# Antibody mutations at the surface of a Lactobacillales acyltransferase

The starting design was an antibody Fv modelled against the C-terminal strands and loops of an acyltransferase sequence from Lactobacillales.

Target: MLVEKSGKVIIGNRVFFNNFCSINAMLSVTIDDDCIFGENVKIYDHNHCYQDRSQSISKQGFSTAAIQIGRNCWIGSQVTILKGVTIGDNSIIGAGVVVYQDVPENSIILSNGEIRKYG

Starting design: VH: QVQLVQSGAEVKKPGSSVKVSCKASGGTSSYYYVSWVRQAPGQGLEYLGYILPFLDNFNYNEKFKGRVTITADKSTSTAYMELSSLRSEDTAVYYCAREDLPLEGPDYKEMVWGQGTMVTVSS VL: DVVMTQSPLSLPVTLGQPASISCRSSQSVVNIVGVNSLNWFQQRPGQSPRRLIYKASTLDSGVPDRFSGSGSGTDFTLKISRVEAEDVGVYYCMQTLYLPMTFGQGTKLEIK

Antibody residues carry H: (heavy) or L: (light), and target residues have no prefix. Numbering runs sequentially along each chain, not by an antibody scheme.

CDR-H3 lay across Leu110 to Asn112, making backbone hydrogen bonds to Ala95 and Ser111. CDR-H2 gathered around Tyr118, CDR-H1 reached Trp74 and Arg116, and CDR-L1 covered Gly113 and Ile115.

All structures were computed, as was every judgment that a mutation strengthened, weakened or maintained binding. Each mutant was built on and compared with the incumbent, the best design up to that point.

## H:E99V

H:Glu99 in CDR-H3 formed a salt bridge with Arg116 while sitting near the like-charged Glu114. With valine there, the mutant ranked far lower and was dropped. It could not be placed reliably on the target. Losing the salt bridge probably cost more than relieving the repulsion could repay.

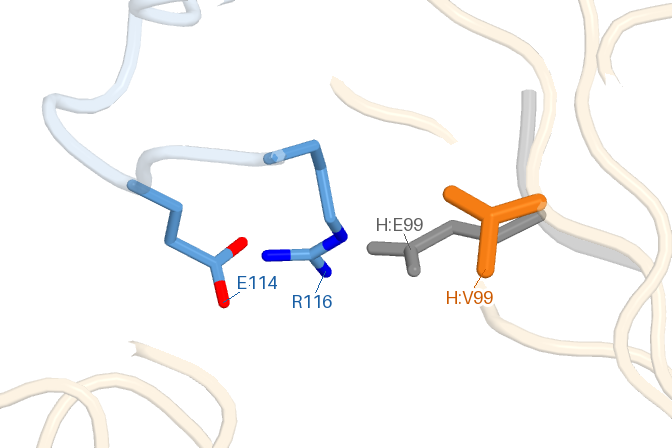
H:E99V, overlaid on the incumbent's pose near Glu114 and Arg116, with the old side chain gray, the new one orange and target residues blue. These views use one predicted model apiece and draw its polar contacts as dashes; some don't hold up in repeat predictions, and the text doesn't count them.

## H:Y31I

Isoleucine replaced H:Tyr31, a CDR-H1 residue that rested against Trp74. The change was computed to be unfavorable, so tyrosine stayed. No dependable binding mode emerged, but a flat aromatic ring may cover the indole better than a short, branched side chain.

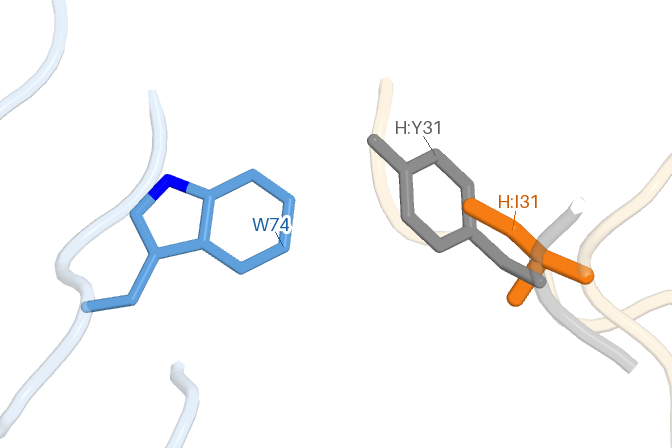
H:Y31I beside Trp74.

## L:K55H

L:Lys55 in CDR-L2 hydrogen-bonded to the Asn112 backbone and lay against Asn112 and Glu114. Histidine was predicted to diminish binding sharply and was rejected. Its placement was uncertain. Being shorter and mostly neutral, histidine plausibly lacked both the reach for that bond and the charge to complement Glu114.

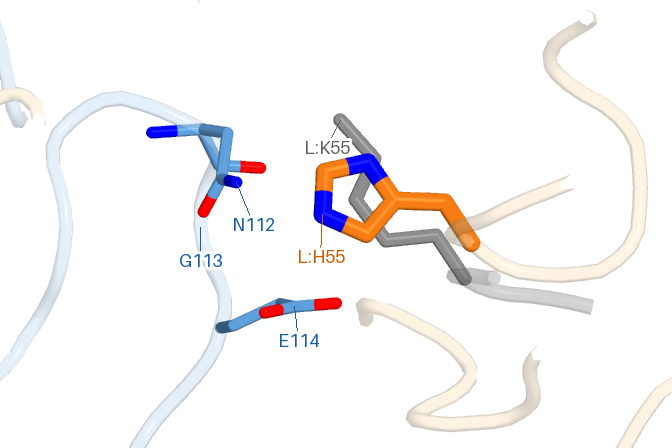
L:K55H with Asn112, Gly113 and Glu114.

## H:N57F and H:L103W

This mutant introduced two aromatic rings. H:Asn57 in CDR-H2 had touched Tyr118 and hydrogen-bonded to the Gly119 backbone. H:Leu103 in CDR-H3 had contacted Leu110, with its backbone bonded to Ala95 and Ser111. The pair ranked far worse and was discarded, yielding no trustworthy complex. A lost hydrogen bond or crowding by tryptophan could have been responsible.

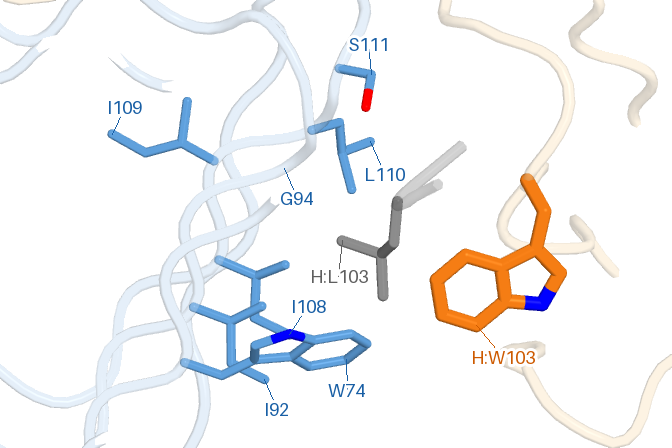
H:L103W, overlaid on the incumbent's pose among Trp74, Ile92, Leu110 and Ser111.

## H:K109S and L:V33I

H:Lys109 in CDR-H3 had no consistent partner on the target. L:Val33 in CDR-L1 touched Gly113 and hydrogen-bonded through its backbone to Tyr100. With serine and isoleucine in their respective places, the mutant ranked higher and became the incumbent.

H:Ser109 only grazed Asn112, and L:Ile33 kept the Gly113 contact without the Tyr100 bond. Elsewhere, the H:Gly105 backbone gained a hydrogen bond to Ser111. CDR-H3 may have settled more closely, although neither mutation could be credited alone.

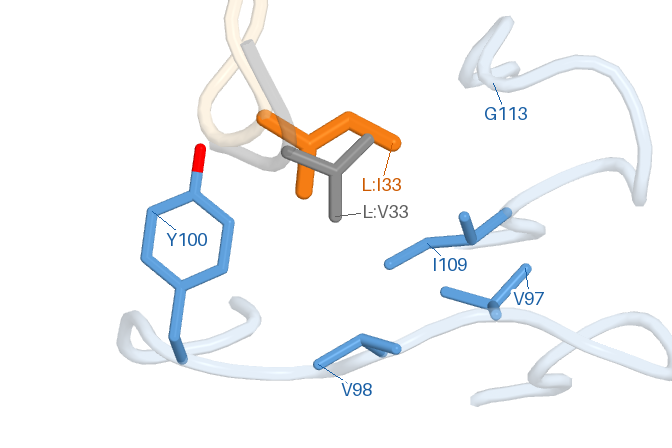
L:V33I near Val98, Tyr100, Ile109 and Gly113.

## H:Y31L and H:L52F

H:Tyr31, against Trp74, became leucine, while H:Leu52 in CDR-H2, against Tyr118, became phenylalanine. This mutant underperformed badly in silico and was set aside, its docking unresolved. Loss of the ring at H:31 would fit the H:Y31I result, though extra bulk beside Tyr118 may also have hurt.

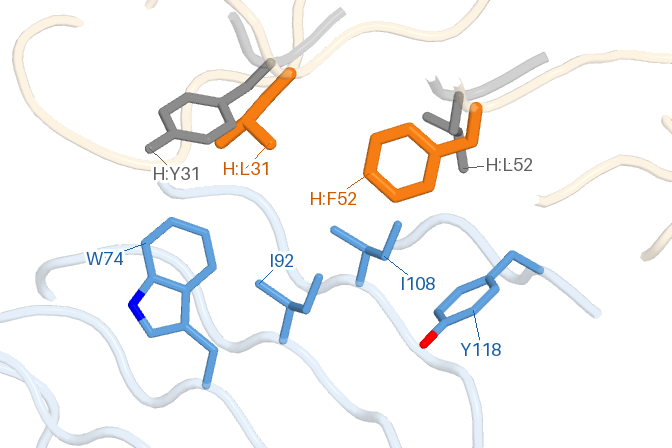
H:Y31L and H:L52F with Trp74, Ile92, Ile108 and Tyr118.

## H:N57L and L:M101E

Leucine removed the H:Asn57 amide that bonded to Gly119, and glutamate replaced L:Met101, a CDR-L3 residue that brushed Arg116. The combination was computed to be strongly unfavorable, and the incumbent stood. No convincing pose was found. Besides the missing amide, a possible cost was a second acid near Arg116, which H:Glu99 already paired with.

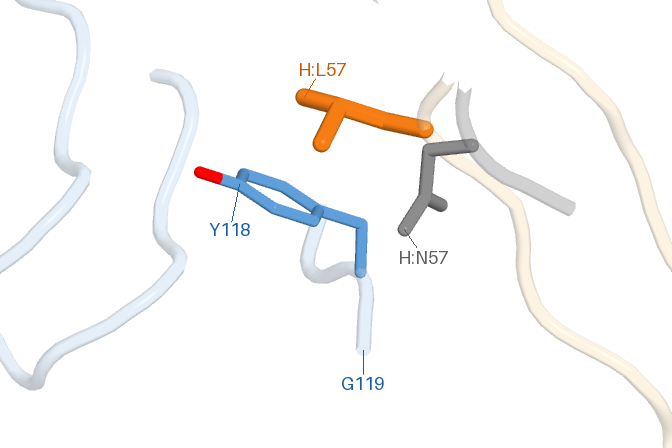
H:N57L next to Tyr118 and Gly119.

## H:P102N and L:T96I

H:Pro102 in CDR-H3 nestled against Leu110 and Asn112, its backbone hydrogen-bonded to Ser111. L:Thr96 in CDR-L3 skimmed Ile115 and Arg116. Changing them to asparagine and isoleucine gave a mutant that ranked much lower and was not kept. Its geometry remained uncertain. Proline may have held the loop in shape for backbone pairing, but the light-chain mutation could have contributed too.

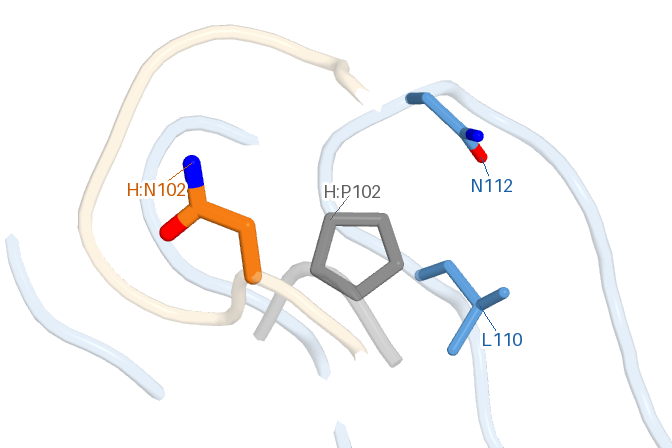
H:P102N, overlaid on the incumbent's pose by Leu110 and Asn112.

## L:N31H

L:Asn31 in CDR-L1 hydrogen-bonded to the Gly113 backbone and leaned on Ile115. The histidine mutant ranked worse, so asparagine remained. Histidine still touched Ile115 but lacked the hydrogen bond. L:Ile32 traded its Ile115 contact for Gln101, and L:Arg51 came near the like-charged Arg116. The compact amide seemed better suited to pinning this loop to the target backbone.

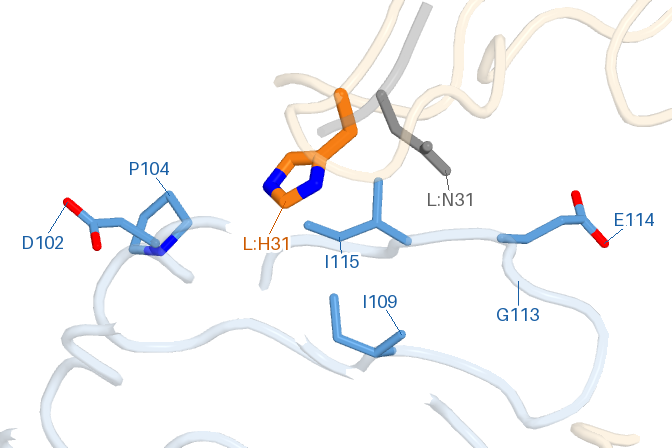
L:N31H with nearby Ile109, Gly113, Glu114 and Ile115.

## H:L103T and H:S109I

In the incumbent, H:Leu103 sat among Trp74, Ile92 and Leu110, while H:Ser109 just reached Asn112. Threonine at the first and isoleucine at the second were together predicted to diminish binding greatly, and neither was retained. The complex could not be modelled with confidence. Small, polar threonine would probably cover that hydrophobic patch poorly, though its effect was not isolated.

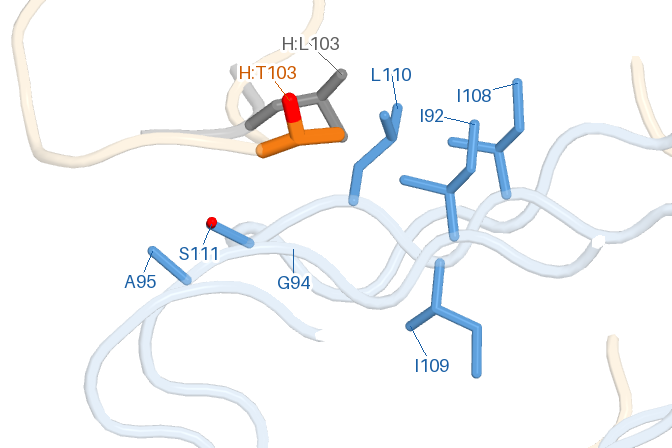
H:L103T near Ile92, Ala95, Leu110 and Ser111.

## L:Y98E

L:Tyr98 in CDR-L3 made no lasting contact with the target. Glutamate there was predicted to boost binding, and this mutant took over as the incumbent. L:Glu98 formed a salt bridge with Lys117. The likely benefit was that an idle position gained a charge partner without giving up an existing contact.

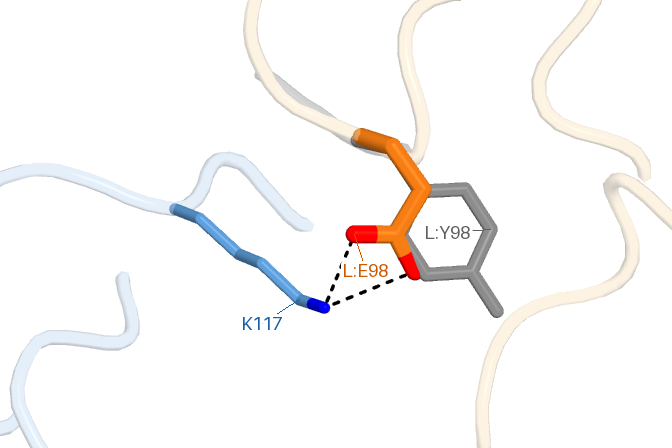
L:Y98E and Lys117.

## L:V35T

L:Val35 in CDR-L1, which lay against Gly113, became the similarly shaped but polar threonine. The mutant underperformed in silico, and valine was retained. Threonine preserved the contact and added a hydrogen bond to the Gly113 backbone, so the contacts did not explain the result. Stripping water from the hydroxyl may have cost more than the bond returned.

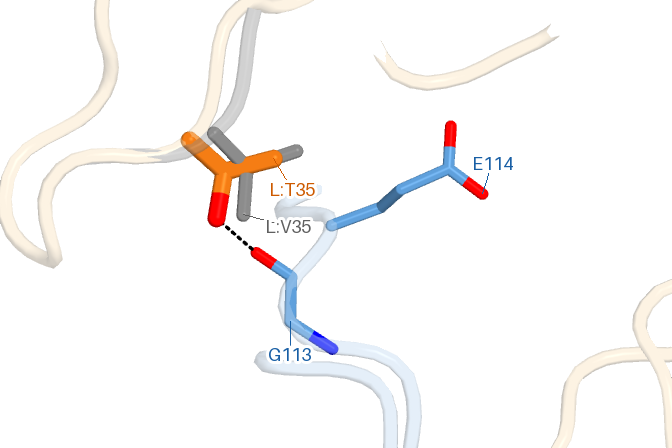
L:V35T beside Gly113 and Glu114.

## L:I33F

By this stage, L:Ile33 made only glancing contact with Tyr100, Ile109, Gly113 and Ile115. Phenylalanine was computed to be favorable and was carried forward. It pressed against Tyr100, Gln101, Ile109 and Ile115, and L:Ile32 gained contact with Gln101. The larger ring apparently filled space that isoleucine had left open, outweighing the loss of the H:Leu103 backbone bond to Ser111.

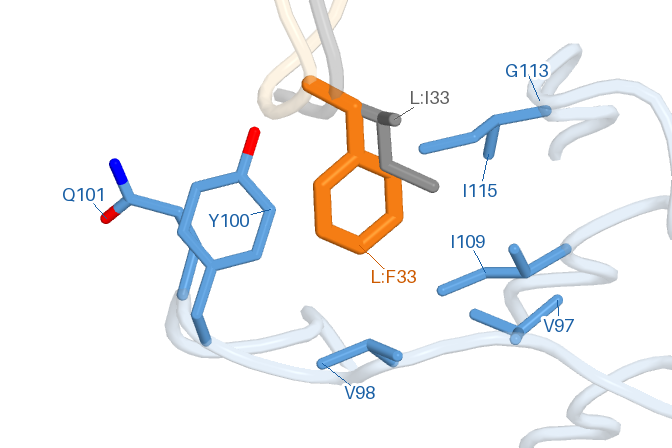
L:I33F among Tyr100, Gln101, Ile109 and Ile115.

## L:F33P

Proline then replaced L:Phe33, whose ring spanned the patch between Tyr100 and Ile115. This mutant ranked lower, leaving phenylalanine in place. Proline touched only Gln101. L:Asn31 also lost its Gly113 bond, L:Ile32 left Val103, and H:Leu103 left Ile92. Reduced coverage and a constrained CDR-L1 backbone were both plausible causes.

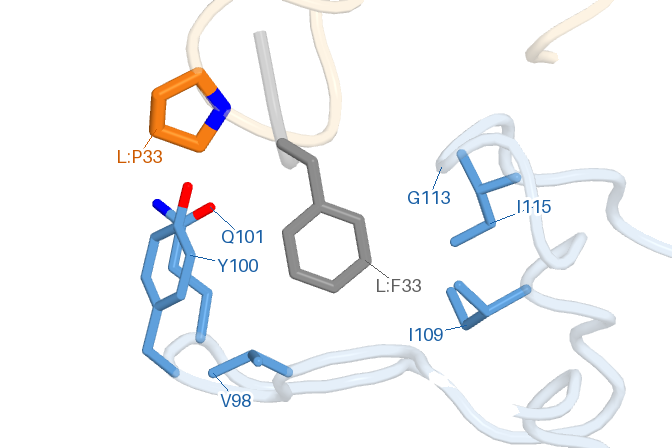
L:F33P with Tyr100, Gln101, Gly113 and Ile115.

## H:N57M and H:L101Y

H:Asn57, the partner of Tyr118 and Gly119, became methionine, and H:Leu101 in CDR-H3, which touched Leu110, became tyrosine. The mutant ranked far worse, and the incumbent was unchanged.

Methionine kept the Tyr118 contact but not the Gly119 bond, while tyrosine reached Ile108 as well as Leu110. H:Tyr50 switched its hydrogen bonding from the Gly119 backbone to those of Lys117 and Tyr118. H:Leu55 gained Trp74, but H:Leu52 lost Tyr118 and H:Phe54 lost Ile92. This rearrangement of CDR-H2 contacts may have been the cost, and either mutation could have caused it.

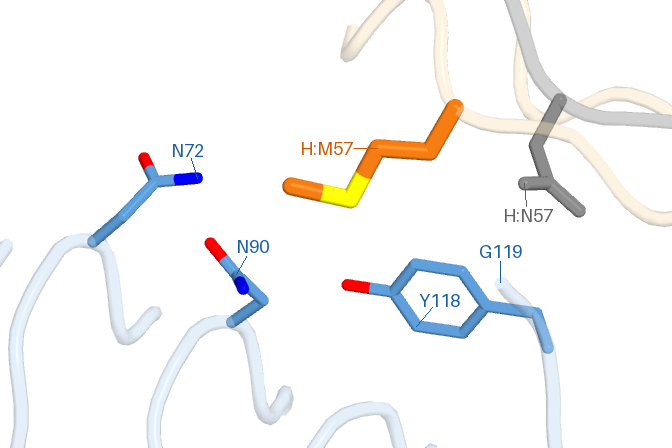
H:N57M near Asn72, Asn90, Tyr118 and Gly119.

## H:L103P

H:Leu103 contacted Trp74, Ile92 and Leu110 and paired backbones with Ala95. Proline here was computed to be highly unfavorable and was rejected. It kept all those partners except Leu110, but its neighbour H:Pro102 lost both Leu110 and its backbone pairing with Ser111, and H:Tyr33 lost Arg116. Consecutive prolines probably distorted the loop more than a new bond from H:Glu104 to Ser77 could offset.

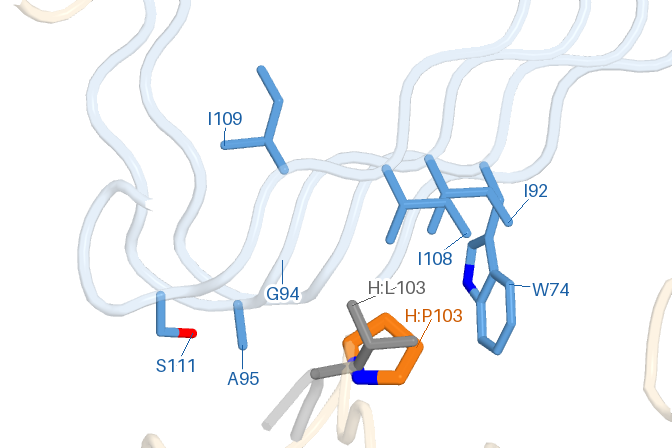
H:L103P with Trp74, Ile92, Ala95 and Ser111.

## H:L103I

H:Leu103, set against Trp74, Ile92 and Leu110, was exchanged for its isomer. The mutant ranked about level with the incumbent, which was retained. Isoleucine kept Trp74 and the Ala95 bond, touched Ile108 in place of Ile92 and Leu110, and bonded through its backbone to Ser111. H:Glu104 also gained contact with Trp74. With size and hydrophobicity conserved, gains and losses seemed to cancel.

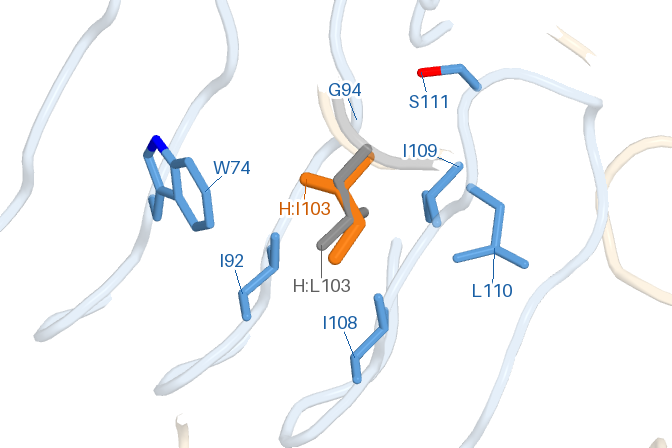
H:L103I among Trp74, Ile92, Ile108, Leu110 and Ser111.

## H:K109S, L:V33F and L:Y98E together

The best design overall was the one produced by L:I33F, which differed from the start by these three mutations. It ranked far higher than the start, and its interface was predicted with confidence.

Final design: VH: QVQLVQSGAEVKKPGSSVKVSCKASGGTSSYYYVSWVRQAPGQGLEYLGYILPFLDNFNYNEKFKGRVTITADKSTSTAYMELSSLRSEDTAVYYCAREDLPLEGPDYSEMVWGQGTMVTVSS VL: DVVMTQSPLSLPVTLGQPASISCRSSQSVVNIFGVNSLNWFQQRPGQSPRRLIYKASTLDSGVPDRFSGSGSGTDFTLKISRVEAEDVGVYYCMQTLELPMTFGQGTKLEIK

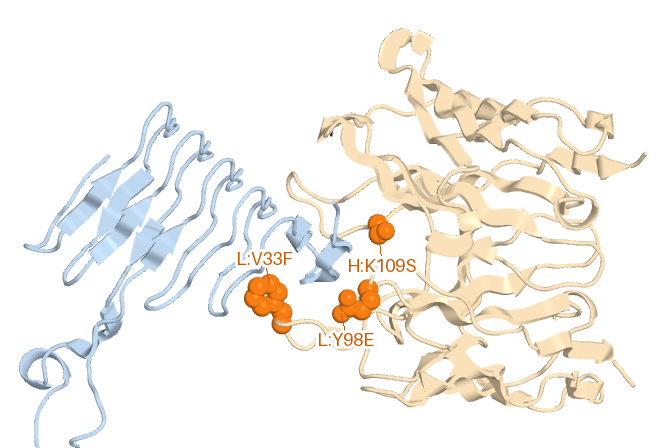
The whole final complex, with the target pale blue, the antibody pale orange and side chains that differ from the start as orange spheres.

## What the predictions favored against this target

The clearest gains came from an aromatic ring at L:33, against Tyr100, Gln101, Ile109 and Ile115, and an acid at L:98, facing Lys117. The predictions also favored keeping complementary charges at H:Glu99, opposite Arg116, and L:Lys55, beside Glu114. H:Ser109 was adopted only as part of a pair, so its own value remained unknown.

The hydrophobic surface around Trp74 was best served by tyrosine at H:31 and leucine or isoleucine at H:103. At Gly113, the preference was for a small amide at L:31 and nonpolar valine at L:35. H:Asn57 and H:Pro102 also appeared worth keeping for their bonds to the target backbone, although that evidence came only from double mutants.

The predictions argued against removing those charges or amides, putting proline at L:33 or H:103, and making L:35 polar. An added contact did not guarantee a better rank, particularly when neighbouring residues lost theirs.